A nanobody against human UHRF1

A methionine on a short strand, with acidic loops nearby, marked this site on the human E3 ubiquitin-protein ligase UHRF1. All structures and effects on binding described here were computed, and none was measured.

Target sequence: GPLGSPEFSGPSCKHCKDDVNRLCRVCACHLCGGRQDPDKQLMCDECDMAFHIYCLDPPLSSVPSEDEWYCPECRND

Starting nanobody: QVQLVESGGALVQPGGSLRLSCAASGFTLYRVKVRWYRQAPGKEREWVAGMQIFNSRRSYEDSVKGRFTISRDDARNTVYLQMNSLKPEDTAVYYCNVRRGRNYWGQGTQVTVSS

Backbone model:
Amino acid sequence: GPLGSPEFSGPSCKHCKDDVNRLCRVCACHLCGGRQDPDKQLMCDECDMAFHIYCLDPPLSSVPSEDEWYCPECRND
Amino acid sequence: QVQLVESGGALVQPGGSLRLSCAASGFTLYRVKVRWYRQAPGKEREWVAGMQIFNSRRSYEDSVKGRFTISRDDARNTVYLQMNSLKPEDTAVYYCNVRRGRNYWGQGTQVTVSS
Repeated sequence: GPLGSPEFSGPSCKHCKDDVNRLCRVCACHLCGGRQDPDKQLMCDECDMAFHIYCLDPPLSSVPSEDEWYCPECRND
Repeated sequence: QVQLVESGGALVQPGGSLRLSCAASGFTLYRVKVRWYRQAPGKEREWVAGMQIFNSRRSYEDSVKGRFTISRDDARNTVYLQMNSLKPEDTAVYYCNVRRGRNYWGQGTQVTVSS
């Protein structure tokens, strides 16, 4: 049903079918597909994809304290 | 349809505590950022706290660090803002925000800290 109903009868991600043993560039790190180190992943405020800080080029040495962040694909450098 | 509903705002004395709730419907809070903002009379809306749901990474505006805690209850599809040691300058309408393709806002809940 549309309102107030739990609508989760199938997997949340059509690419990996929520298999935590598989890489997924949609529901895990967009660059490597890995699910490890979730505390070192940043979510882009434009595309909503997640990125390990160490997968970025150049990599970040630590997680930024700022709330807002944009990935390289979504920033207009 | 995506909907956010804030609740828990009240009148409280300085030093008191409140817990605000942001209940989501129409989608599961997963792989989203949930943010709390506040707006005091005559001031710009300001960011207070945020949480990346999938990894529970939390961030706080400096003036609320150590006093406010953002948390979640996946079973209730709800995010909370626990506010302790409240001060008169915390008086504001508090808004919940989720970005999922676009920004969704709740209606706001009034917090008033006054003796």

Residues are numbered sequentially along each chain, without an antibody numbering scheme. Every edit was made in the nanobody, and each variant was built on and compared with the running best, initially the starting design.

1. With T28F in CDR1 and N55T in CDR2, the nanobody was predicted to bind more weakly. T28 had rested against target F8, while N55 had touched target P38 and hydrogen-bonded to the backbone there and at Q41. The shorter threonine may have missed those bonds, but the variant had no reliable pose, and neither edit could be singled out.

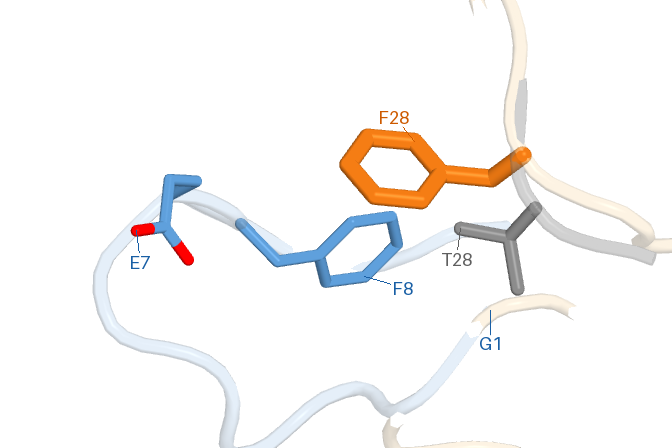
Nanobody T28F near target G1, E7 and F8, with the old side chain gray, the new one orange and target residues blue. Dashes in these pictures mark polar contacts in a single prediction; a bond that most other predictions lack is treated as absent in the text.

2. Pairing R35Y in CDR1 with G50T in CDR2 gave much weaker predicted binding. R35 had formed salt bridges with target D45 and D67, and G50 had only grazed D67. The variant's placement was uncertain; removing a positive charge and adding bulk beside the same aspartate could each have hurt.

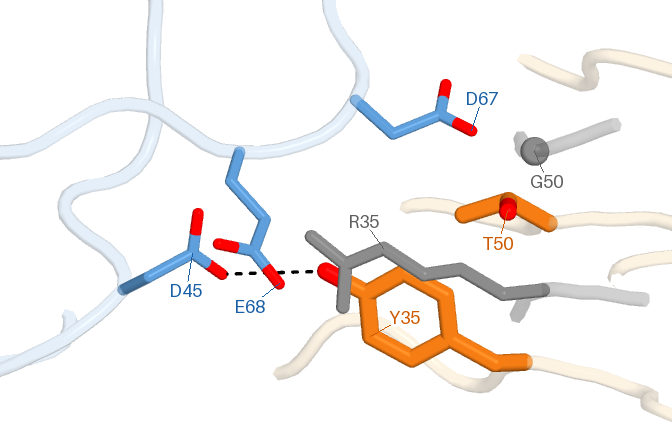
Nanobody R35Y and G50T with target D45, D67 and E68.

3. The variant carrying S56T in CDR2 and R99K in CDR3 was predicted to bind much more tightly. S56 had lacked a steady partner, whereas T56 hydrogen-bonded to target D39 through both backbone and side chain. K99 kept arginine's bonds to the target backbone at D45 and E46 and its salt bridge with D48, but lost the bridge with E46. Elsewhere, nanobody Y30, N55 and S59 gained contacts with target S12, D39 and D67, respectively, while R31 lost a bond to the target's V26 backbone. The new grip on D39 plausibly helped, although the edits were not separated. Both entered the running best.

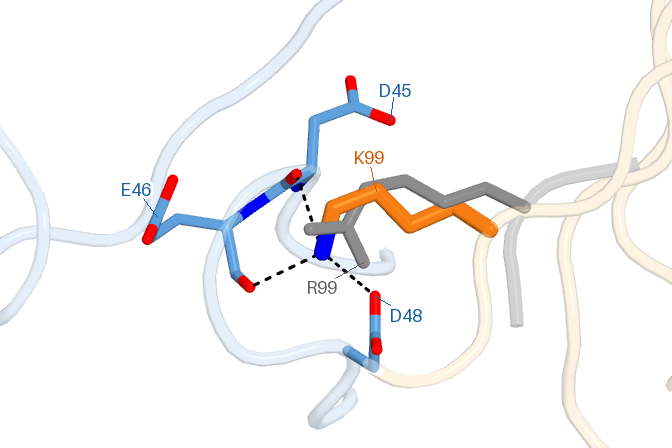
Nanobody R99K with target D45, E46 and D48.

4. Much weaker binding was predicted for R57L in CDR2 together with K99Y in CDR3. R57 had lain against target L42 and V63 and bonded to the backbone at P64 and E66. Leucine's side chain cannot donate hydrogen bonds, and tyrosine cannot replace K99's salt bridge with target D48. Either loss might have mattered, but no dependable pose emerged.

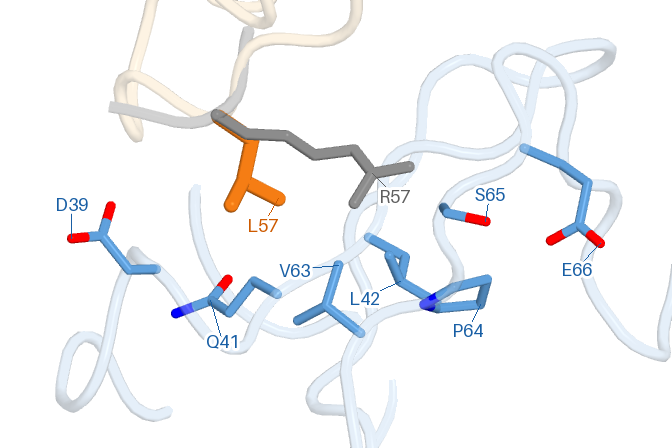
Nanobody R57L with target D39, Q41, L42 and V63 through E66.

5. F54W, in CDR2, was predicted to bind more weakly. Phenylalanine had packed against target Q41 and M43. Tryptophan kept M43 and reached P38, bonding to its backbone, but nanobody Q52 lost its bonds to the target backbone at Q41 and M43, and R57 lost its bond at E66. The larger ring apparently gained one hydrogen bond at the expense of its neighbours' three.

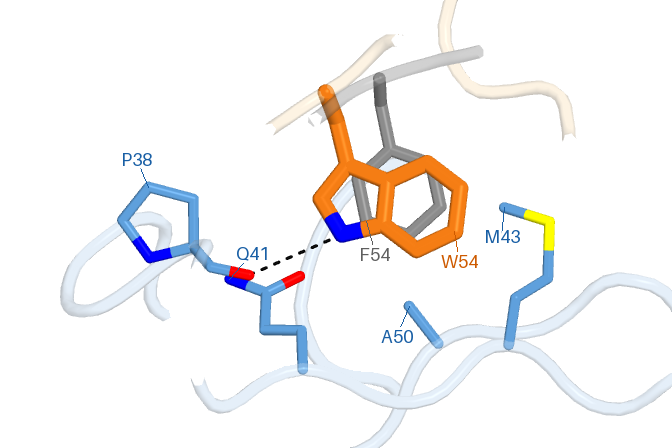
Nanobody F54W with target P38, Q41, M43 and A50.

6. The CDR1 edit K33I left the nanobody predicted to bind far more weakly. Lysine had packed on target M43 and D45, formed a salt bridge with D45, and bonded to the backbone at M43 and D67. Isoleucine yielded no trustworthy pose. A long side chain with a charged tip probably suited this cluster of oxygen atoms better than a branched hydrocarbon.

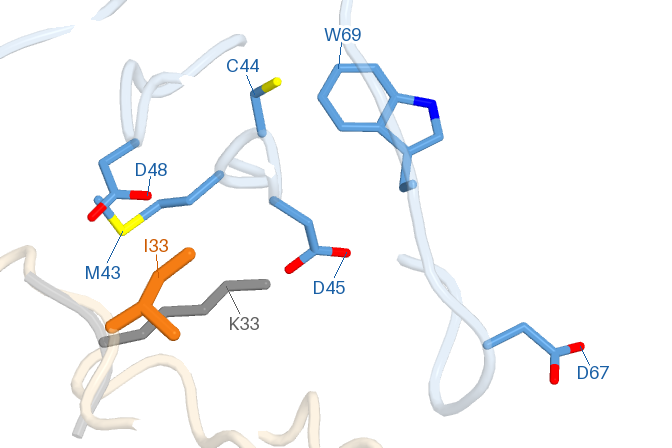
Nanobody K33I with target M43, C44, D45, D48, D67 and W69.

7. R31I, also in CDR1, was predicted to bind much more weakly. Arginine had packed on target C27 and hydrogen-bonded to its backbone and to Q41. Isoleucine touched C27 and M43 but made neither bond. The pose shifted, separating nanobody Y30 from target S12 and breaking K33's bond to the M43 backbone. Arginine's polar tip seemed to help hold the loop in place.

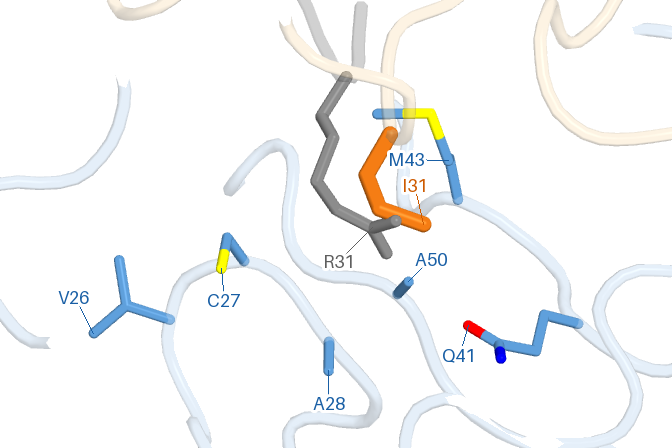
Nanobody R31I with target V26, C27, A28, Q41, M43 and A50.

8. Shortening a CDR2 side chain with Q52N made predicted binding much weaker. Glutamine had hydrogen-bonded to the target strand's backbone at Q41 and M43. Asparagine carries the same amide one methylene closer to the main chain, so reach was the likely problem, though the variant could not be placed with confidence.

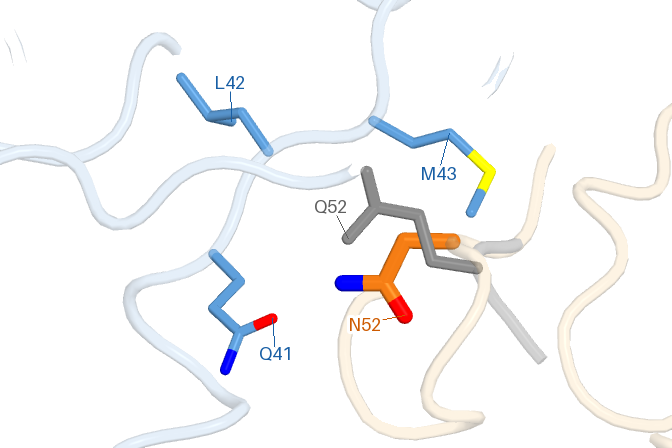
Nanobody Q52N, laid onto the earlier design's pose, with target Q41, L42 and M43.

9. With F54K in CDR2, the nanobody was predicted to bind far more weakly. A flexible, charged chain replaced the flat ring that had covered target Q41 and M43, and the pose became unreliable. Despite the acidic surroundings, this patch appeared to prefer a nonpolar face, and the earlier tryptophan result suggested a limit on its size.

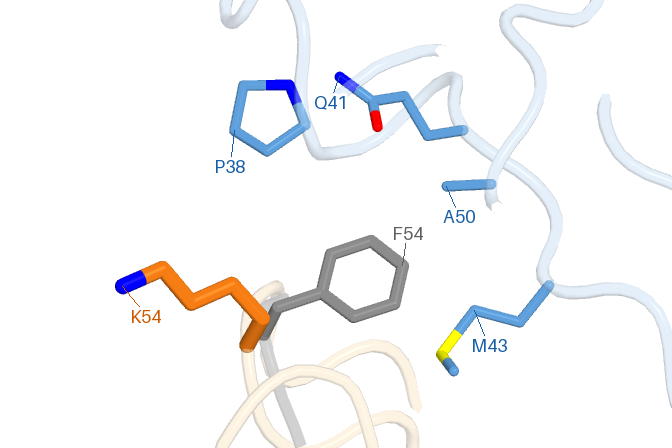
Nanobody F54K with target P38, Q41, M43 and A50.

10. Together, the CDR2 edits T56N and R57Y gave much weaker predicted binding. N56 lost threonine's hold on target D39. Y57 packed against D39 and V63 but lacked arginine's bonds to the P64 and E66 backbone. In the shifted pose, nanobody R31 and K99 gained hydrogen bonds, while K33 lost its bond to target D67 and N55 stopped packing on P38 and D39. The gains apparently failed to compensate, and neither edit could be blamed alone.

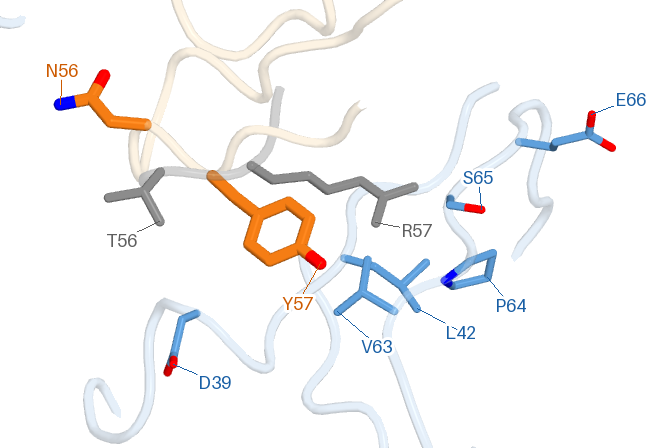
Nanobody R57Y and T56N with target D39, L42 and V63 through E66.

11. Combining G26T in CDR1 with R100K in CDR3 produced a variant predicted to bind more tightly. G26 had brushed target S5, and T26 had no consistent partner. Arginine and lysine at position 100 both only skimmed target D48. These marginal contacts did not explain the improvement. Both edits were carried forward.

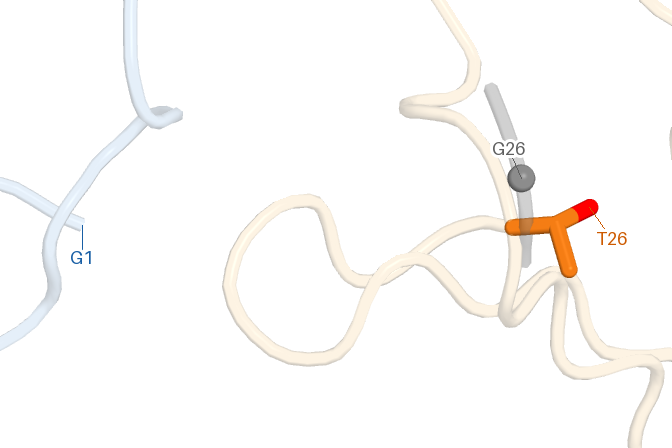
Nanobody G26T near target G1.

12. R35N in CDR1 with S59G in CDR2 was predicted to bind much more weakly. Asparagine removed the charge that had bridged target D45 and D67, and glycine removed the hydroxyl that had bonded to D67. No reliable pose remained. Both variants lacking R35 had fared badly, suggesting that its charge mattered, although each carried another edit.

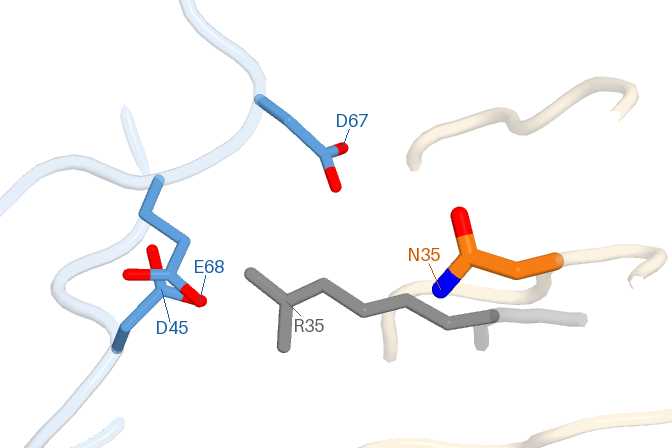
Nanobody R35N with target D45, D67 and E68.

13. For Y30Q and R31T, both in CDR1, predicted binding was far weaker. Q30 lost tyrosine's packing on target S12, and T31 merely grazed M43, giving up arginine's bonds to C27 and Q41. The pose moved: nanobody Q52 and I53 gained packing on the target strand, but Q52 and N55 each lost a hydrogen bond and F54 left M43. This agreed with R31I, though Y30Q may have contributed.

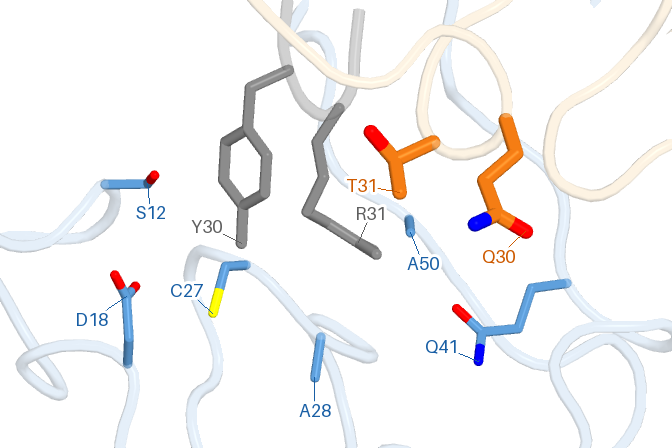
Nanobody R31T and Y30Q with target S12, D18, C27, A28, Q41 and A50.

14. S59L, in CDR2, was predicted to bind more tightly. Serine had touched and hydrogen-bonded to target D67; leucine packed against both S65 and D67. Nanobody N55 also lost its bond to the target's Q41 backbone. Broader packing seemingly outweighed the lost bonds, perhaps because R35 already paired with D67's charge. L59 joined the running best.

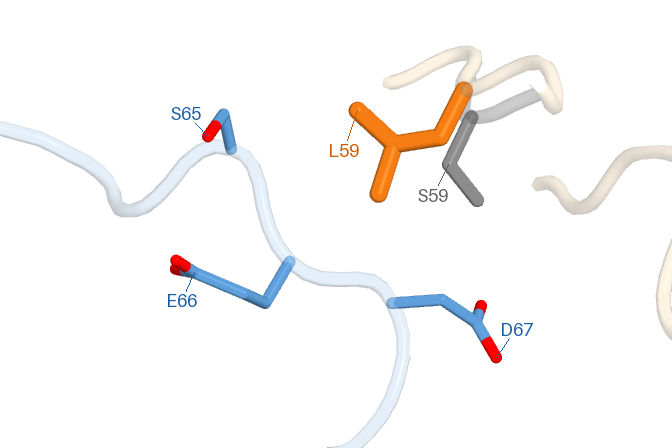
Nanobody S59L with target S65, E66 and D67.

15. The CDR2 edit G50Y was predicted to bind much more weakly. Where glycine had scarcely met target D67, tyrosine packed against it, and nanobody L59 gained contact with E66. However, R35 lost its packing on D67, and framework W47 lost a hydrogen bond to it. The ring probably crowded an aspartate that already had suitable partners.

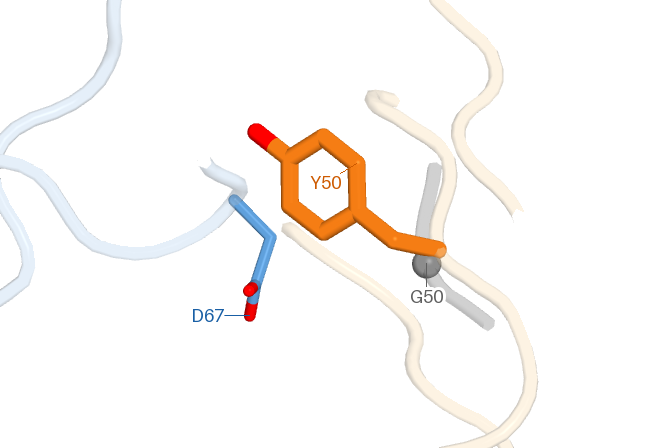
Nanobody G50Y with target D67.

16. K33L in CDR1 plus N55W in CDR2 led to far weaker predicted binding. Leucine could not reproduce lysine's salt bridge with target D45 or its bonds to the M43 and D67 backbone. Tryptophan put a large ring where asparagine had bonded to target P38 and packed on P38 and D39. The pose was uncertain, but K33I suggested that losing the lysine could have sufficed.

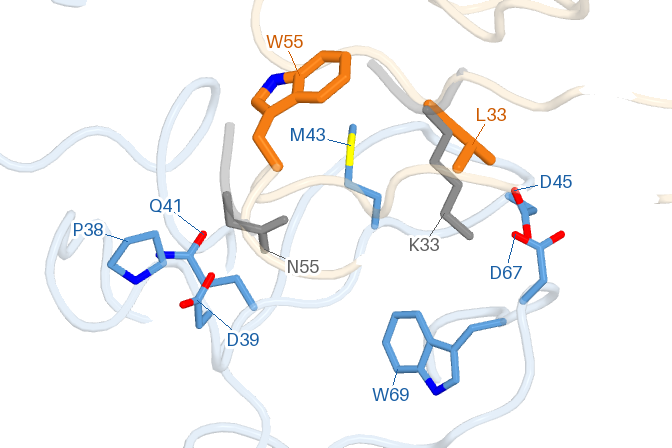
Nanobody K33L and N55W, laid onto the earlier design's pose, with target P38, D39, Q41, M43, D45, D67 and W69.

The best design overall was variant 14, carrying G26T, S56T, S59L, R99K and R100K. It had a confidently modelled interface and was predicted to bind much more tightly than the starting nanobody.

Final nanobody: QVQLVESGGALVQPGGSLRLSCAASTFTLYRVKVRWYRQAPGKEREWVAGMQIFNTRRLYEDSVKGRFTISRDDARNTVYLQMNSLKPEDTAVYYCNVKKGRNYWGQGTQVTVSS

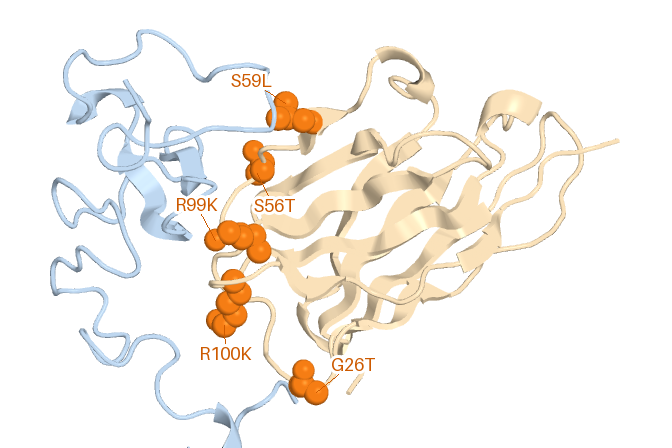
The whole final complex, with the target pale blue, the nanobody pale orange and side chains that differ from the start as orange spheres.

The predictions favored positive side chains facing the target's aspartates: nanobody K33 at D45, R35 between D45 and D67, and K99 at D48. They also favored hydrogen-bond donors long enough to reach the target backbone, with R31 at C27, Q52 at Q41 and M43, and R57 at P64 and E66. Single edits supported R31, K33 and Q52; the evidence for R35, R57 and K99 came from paired edits, as did that for the small polar N55 and T56 beside target P38 and D39.

Nonpolar contact was favored in measured amounts, with nanobody F54 over target M43 and L59 against S65 and D67, while glycine at position 50 left room for R35 and W47 to meet D67. The changes to avoid, on these predictions, were shortening the donors or replacing them with hydrocarbon, putting charge or a larger ring at position 54, and adding bulk at position 50.